Interviewer: The target is the twitching motility protein PilT from Leptospira, possibly just one domain of it: MELKFLLDTNVVIDQLANELPKSGADFIDNLFPAISVVSKIELLGWHKASKEDIERIQTFISLALVLPLEEDVVQETIRLRQAYKIKTPDAIIAATALVHGLTLVSRNVPDFSSISNLNVIDPWKL

The starting design is a 69-residue minibinder: MTLREEIVAEYKAHTAALIEHQGDDPGLLYHRRELWYALRGGPPEERKREILREARERLAAFRAAVAAQ

This is the structural model for those sequences.
């Protein structure tokens, strides 16, 4: 089994809350999931999360590959921030996908669709 | 161990077996997904226990088949 997909933070939240349509949820349930360390921070730092939400998040993170913000990702993030109007957390996520050759799973396709060589799948449209 | 901890452990064991054997065994893929579904909070507890039992039986059979080779 090969690592092929990177989940953005909101997709993880929606999956854990059972808010995705069945086809998207089934797609994600069959992945070897990966997230950026930025998504780990956002998930565990979620102030409004219930105790049950935090437990599900911690379990998910323990099963996922958490990709670090290494220098190659930092440099790609800088390049994306210079080339596109993109917020830094999203730039880190996009850069992580590009550096590792992953397809980004995100509902926010418009924010990412202009980025060259970045493949994006919307789990709401599967 | 709690039921949740047992399911996490079994999910990790299925993942490790899939990685070691190139990720292609359909039974291990199916049961890994069912363990994750159980962790996501889908089924009631009794069904979670059945999912865990079935997954353990599948992995044991898989390991026995590999050892016989």
């Amino acid at each position: 089994m090969e690592l092929k997909f990177l989940l953005d933070t909101n997709v993880v939240i929606d999956q854990l809350a059972n808010e995705l349509p069945k086809s998207g949820a089934d797609f994600i349930d069959n992945l070897f999931p990966a997230i950026s360390v930025v998504s780990k921070i956002e998930l565990l730092g979620w102030h409004k999360a219930s105790k049950e939400d935090i437990e599900r998040i911690q379990t998910f993170i323990s099963l996922a590959l958490v990709l670090p913000l290494e220098e190659d990702v930092v440099q790609e993030t800088i390049r994306l921030r210079q080339a596109y109007k993109i917020k830094t957390p999203d730039a880190i996520i996009a850069a992580t996908a590009l550096v590792h050759g992953l397809t980004l799973v995100s509902r926010n396709v418009p924010d990412f669709s202009s980025i060259s060589n970045l493949n994006v799948i919307d789990p709401w449209k599967l | 161990m709690t039921l949740r901890e047992e399911i996490v452990a079994e999910y990790k064991a299925h993942t490790a077996a899939l990685i070691e054997h190139q990720g292609d065994d359909p039974g291990l893929l199916y049961h890994r997904r069912e363990l994750w579904y159980a962790l996501r909070g889908g089924p009631p507890e009794e069904r979670k226990r059945e999912i865990l039992r079935e997954a353990r039986e599948r992995l044991a059979a898989f390991r026995a088949a590999v050892a016989a080779q």

Where is the site?

Designer: It spans the target's helical residues Leu16, Asp26, Asp29, Asn30, Glu55, Arg56, Thr59, Phe60, Ser62 and Leu63, and its loop residues Met1, Leu31, Phe32 and Pro33. All structures and outcomes here are computed predictions, plausible but unverified by measurement.

Interviewer: My colleague thinks R33L, in the binder's second helix, weakens binding. Is that true?

Designer: The starting design, our first template, has no reliable placement on the target, so its contacts are unknown. The prediction agrees with your colleague. This design is also poorly placed, leaving the loss unexplained.

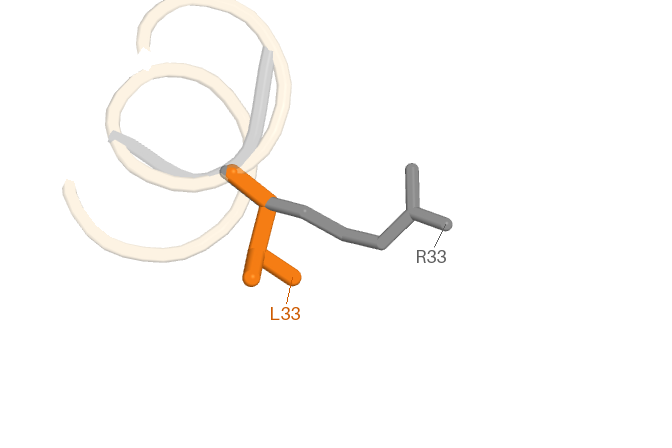
R33L, with the old binder laid onto the new pose, the old side chain gray and the new orange; target residues, otherwise blue, are too distant to draw. Here and below, any dashes link polar atoms that lie close in one sampled model; the text goes by what most predictions agree on, which may be fewer bonds.

Interviewer: Could R40S, in the same helix, give a tighter hold?

Designer: Arg40 has no dependable partners to name. No, the predicted hold is looser, and serine's contacts are too uncertain to say why.

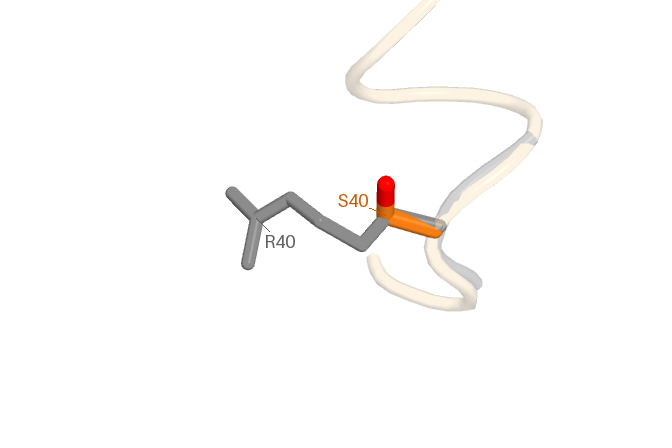
R40S, with the old binder laid onto the new pose and no target residue nearby.

Interviewer: Is T2S deleterious to binding?

Designer: Thr2 lies in the binder's opening loop, its contacts unknown. No, removing its methyl group is predicted to be neutral. The pose stays uncertain, and the template keeps threonine.

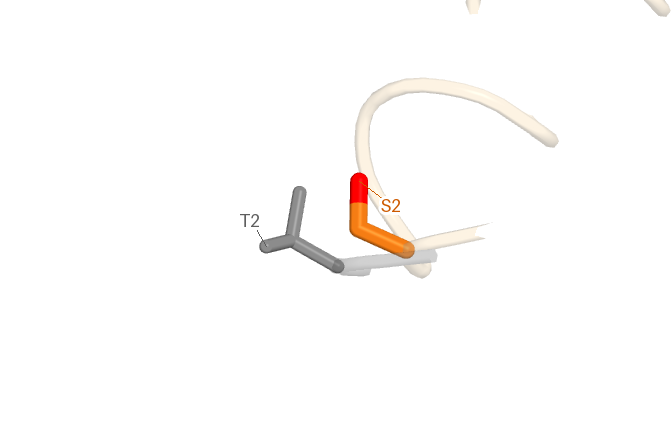
T2S, with no target residue close enough to draw.

Interviewer: Which direction does binding move with L39M?

Designer: Leu39 is in the second helix, with no trustworthy contacts. Predicted binding moves downward with the more flexible methionine, and no settled pose explains it.

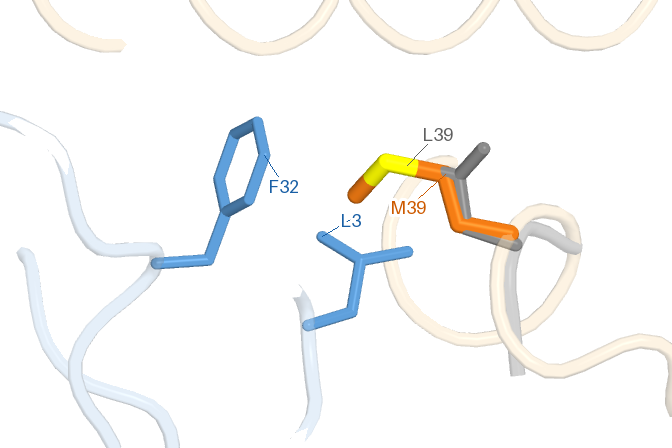
L39M, with the old binder laid onto the new pose, beside target Leu3 and Phe32.

Interviewer: How does R40L alter recognition of the target?

Designer: It replaces Arg40, whose partners are unknown, with a branched hydrophobic residue. Modelled recognition worsens, again without an interpretable interface.

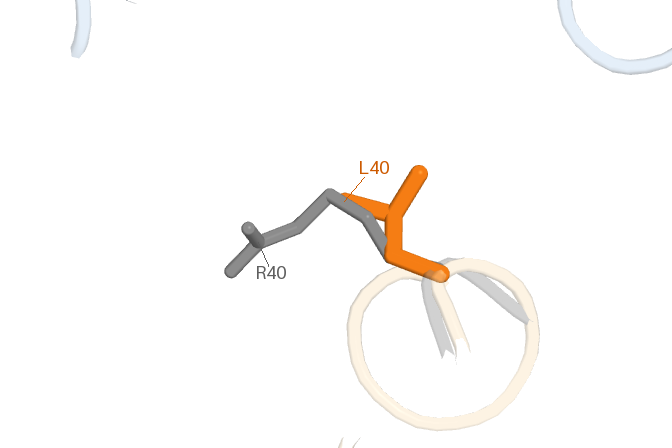
R40L, with the old binder laid onto the new pose and no target residue in range.

Interviewer: True or false: G23S would outperform the template.

Designer: Gly23 sits in the loop between the first two helices, with no assignable contacts. True, in the prediction, and this becomes the template. The binder now has a defined pose, with a hydrogen bond between the backbones of its Ser23 and target Met1. Since that bond does not use the hydroxyl, serine may help by restricting a loop that glycine leaves flexible.

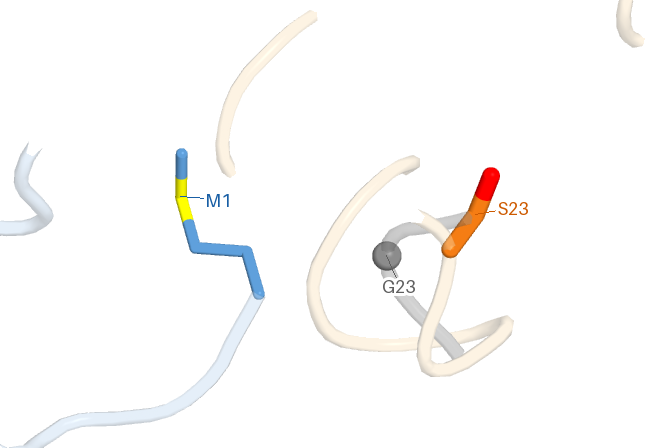
G23S beside target Met1.

Interviewer: My colleague expects L39M to bind more poorly than this template. Does it?

Designer: Here Leu39 rests against target Thr59. Yes, predicted binding is far poorer, and the pose becomes uncertain. Methionine loses on both templates, suggesting that leucine's compact, branched shape matters.

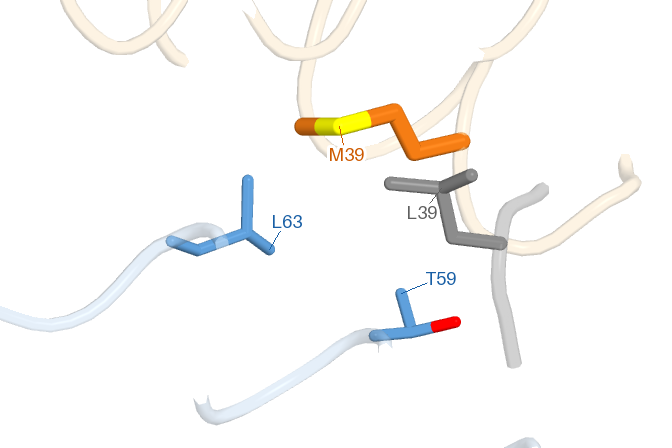
L39M beside target Thr59 and Leu63.

Interviewer: Could R33M tighten the hold?

Designer: Arg33 forms a salt bridge with target Asp26 and lies against Asp29. No, the modelled hold is far looser, with no reliable placement. Methionine, like leucine earlier, offers no positive charge, which this acidic patch probably needs.

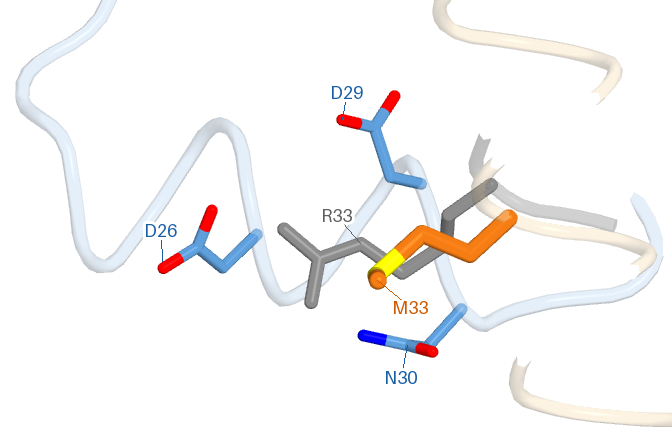
R33M beside target Asp26, Asp29 and Asn30.

Interviewer: Is L18K deleterious?

Designer: Leu18, in the first helix, packs against target Met1. Yes, the predicted harm is large. Lysine's contacts cannot be assigned, but its charge plausibly suits the nonpolar methionine side chain poorly.

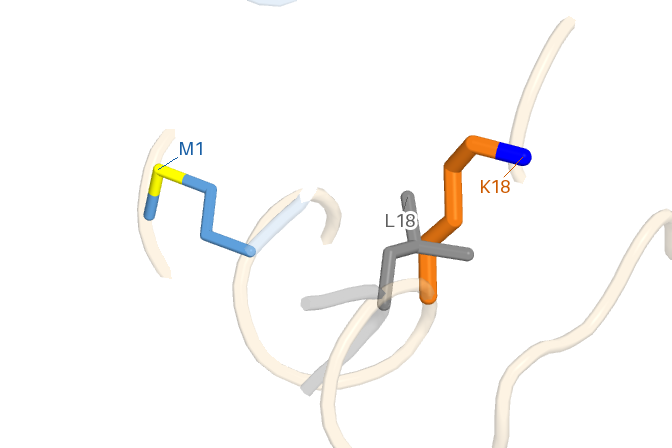
L18K beside target Met1.

Interviewer: Which way does binding go with Q22L?

Designer: Gln22, in the binder's loop, only grazes target Met1. Computed binding goes down, and the pose is no longer dependable. So faint a contact does not explain the loss.

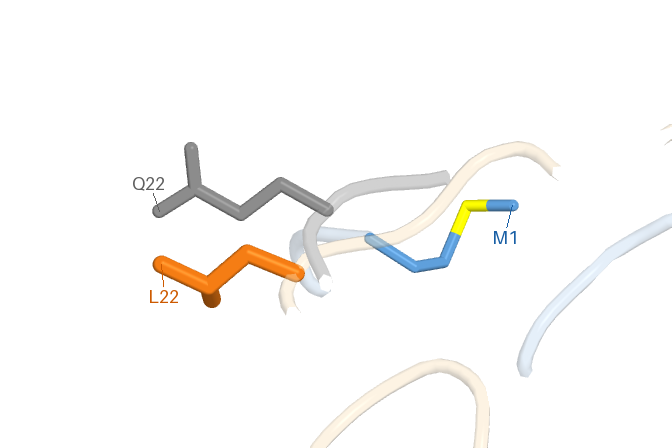
Q22L beside target Met1.

Interviewer: How does K12T affect recognition?

Designer: Lys12, in the first helix, hydrogen-bonds to the backbone of target Ser62 and leans on Leu63. Predicted recognition worsens, leaving the placement unclear. Threonine is probably too short to make both contacts.

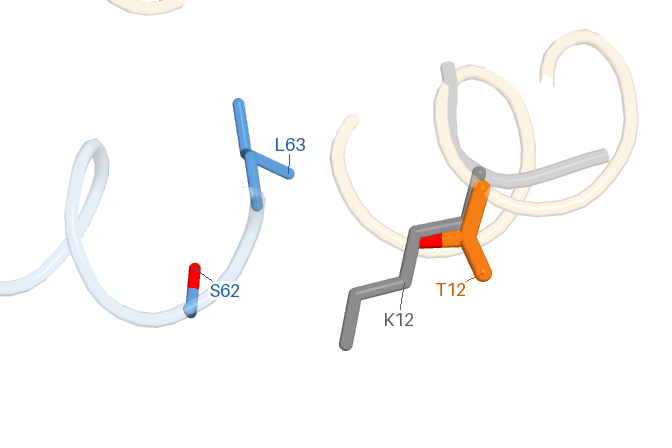
K12T beside target Ser62 and Leu63.

Interviewer: True or false: V8R would beat the template.

Designer: Val8, also in the first helix, just brushes target Ser62 and Leu63. False, they are predicted to tie, so valine stays. Arg8 packs against target Leu63, and binder Arg33 gains a salt bridge to target Asp29. Added contacts need not bring an advantage, perhaps because ordering a long side chain has a cost.

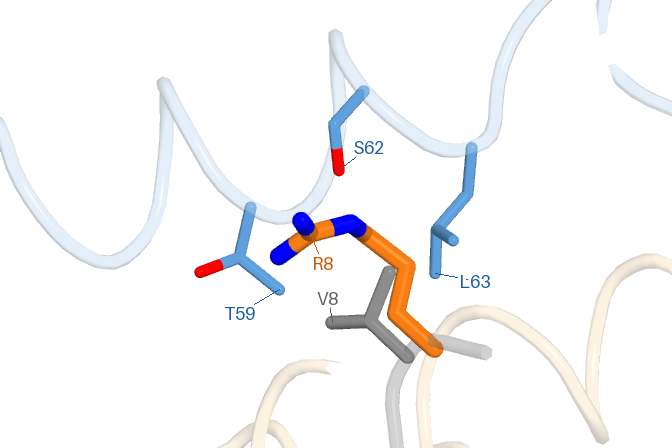
V8R beside target Thr59, Ser62 and Leu63.

Interviewer: My colleague suspects L18E weakens binding. Is that so?

Designer: This again replaces the leucine lying against target Met1. Yes, binding is expected to weaken, and the pose is unresolved. Both charges lose here, which suggests a need for nonpolar contact.

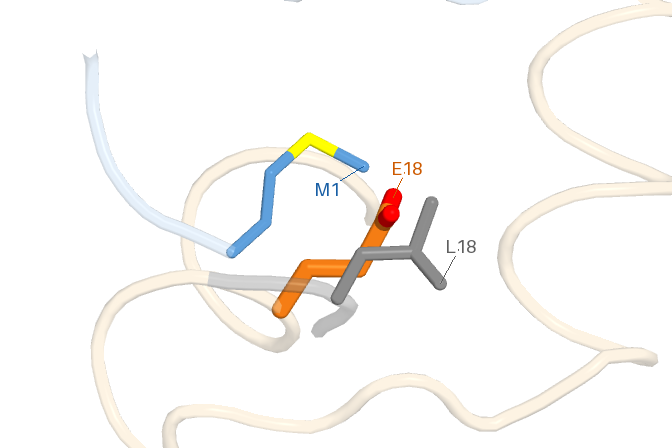
L18E beside target Met1.

Interviewer: Could W36F give a firmer hold?

Designer: Trp36, in the second helix, contacts target Leu16, Phe60 and Leu63 and hydrogen-bonds to Asp29. No, the predicted hold stays similar, and the template is unchanged. Phe36 packs against target Asp29, Phe60 and Leu63, and binder Arg40 gains packing with target Gln15. Binder Lys12, Ser23 and Arg32 lose hydrogen bonds to the target backbone at Ser62, Met1 and Asp29, respectively. The tie suggests that tryptophan is dispensable, though the contacts do not show what offsets those losses.

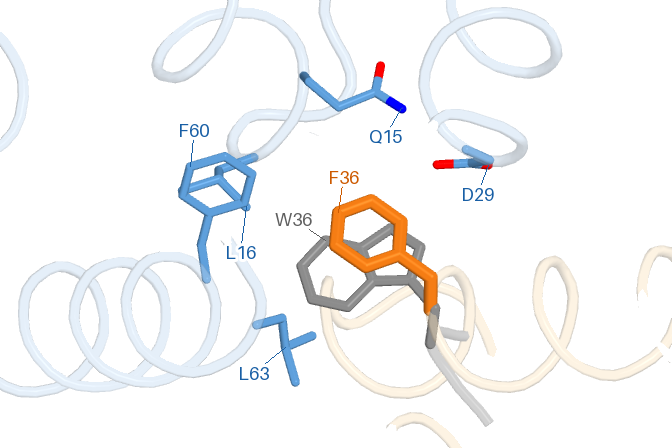
W36F beside target Gln15, Leu16, Asp29, Phe60 and Leu63.

Interviewer: Is R40F deleterious?

Designer: In this template, Arg40 hydrogen-bonds to target Asn18 and the backbone of Gln15. No, it is predicted to be highly advantageous, and it joins G23S in the template. Phe40 nestles against target Leu16, Arg56, Thr59, Phe60 and Leu63, and its backbone hydrogen-bonds to Arg56. Binder Trp36 also gains contact with target Gln15.

The ring probably fills a largely hydrophobic patch that suits arginine poorly. Serine and leucine both lose at this position, so removing the charge seems insufficient, and a broad aromatic face may matter. Those designs lack G23S, however, so the comparison is imperfect.

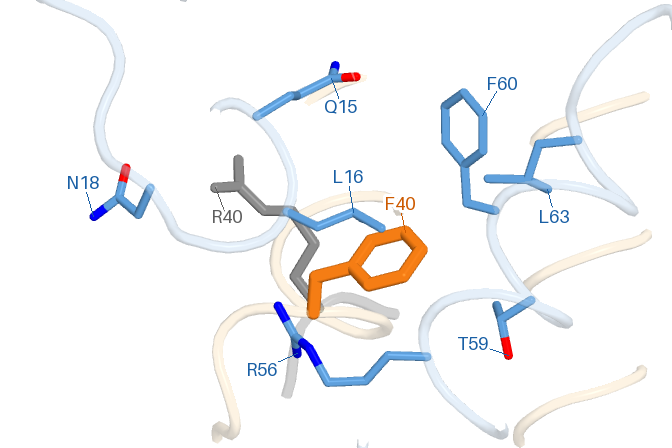
R40F beside target Gln15, Leu16, Asn18, Arg56, Thr59, Phe60 and Leu63.

Interviewer: Which direction does binding move with W36L?

Designer: Trp36 now touches target Gln15, Leu16, Phe60 and Leu63. Predicted binding moves upward, and the change is kept. Leu36 rests against target Asp29, and binder Arg33 regains a salt bridge with target Asp26. With Phe40 covering the hydrophobic patch from one helical turn away, a second ring may be redundant, and a smaller residue may let the helix settle toward the aspartates. The tie for W36F also fits a position that does not need tryptophan's bulk.

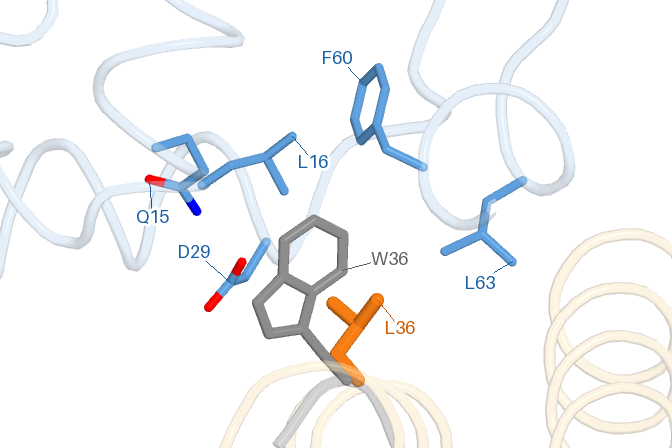
W36L beside target Gln15, Leu16, Asp29, Phe60 and Leu63.

Interviewer: Which design is best overall?

Designer: G23S/W36L/R40F, which has a confidently modelled interface and is predicted to bind far better than the start: MTLREEIVAEYKAHTAALIEHQSDDPGLLYHRRELLYALFGGPPEERKREILREARERLAAFRAAVAAQ

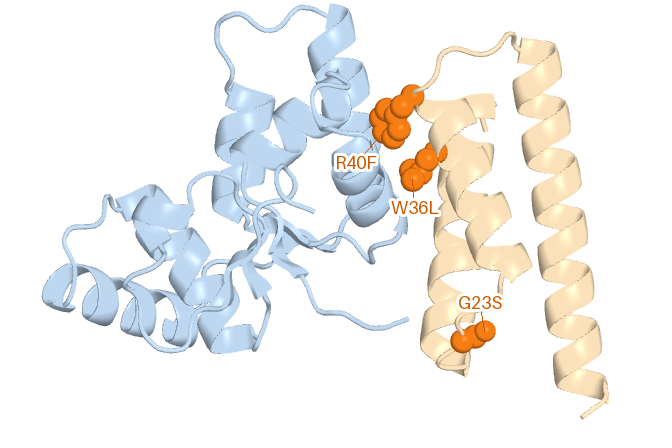
The whole final complex, with the target pale blue, the binder pale orange and the G23S/W36L/R40F side chains as orange spheres.

Interviewer: What does this target want from a binder?

Designer: On the binder's second helix, the predictions favor phenylalanine at 40 against the patch around target Leu16, Phe60 and Leu63, accompanied by the smaller leucine at 36. They also favor leucine at 39 against target Thr59 and Leu63, and positively charged arginine at 33 facing target Asp26 and Asp29.

On the first helix and loop, they favor a long lysine at 12 reaching target Ser62, with nonpolar leucine at 18 and serine at 23 meeting target Met1. Position 8 accepts valine or arginine.

Other binder residues contribute contacts, though no design varies them. Tyr11 meets target Leu63, Thr15 and Ile19 meet target Phe32, and Arg32 hydrogen-bonds to the target backbone at Asp29 and Leu31.

The predictions argue against charge at 18, threonine at 12, leucine at 22, glycine at 23, nonpolar replacements at 33, methionine at 39, and serine, leucine or arginine at 40.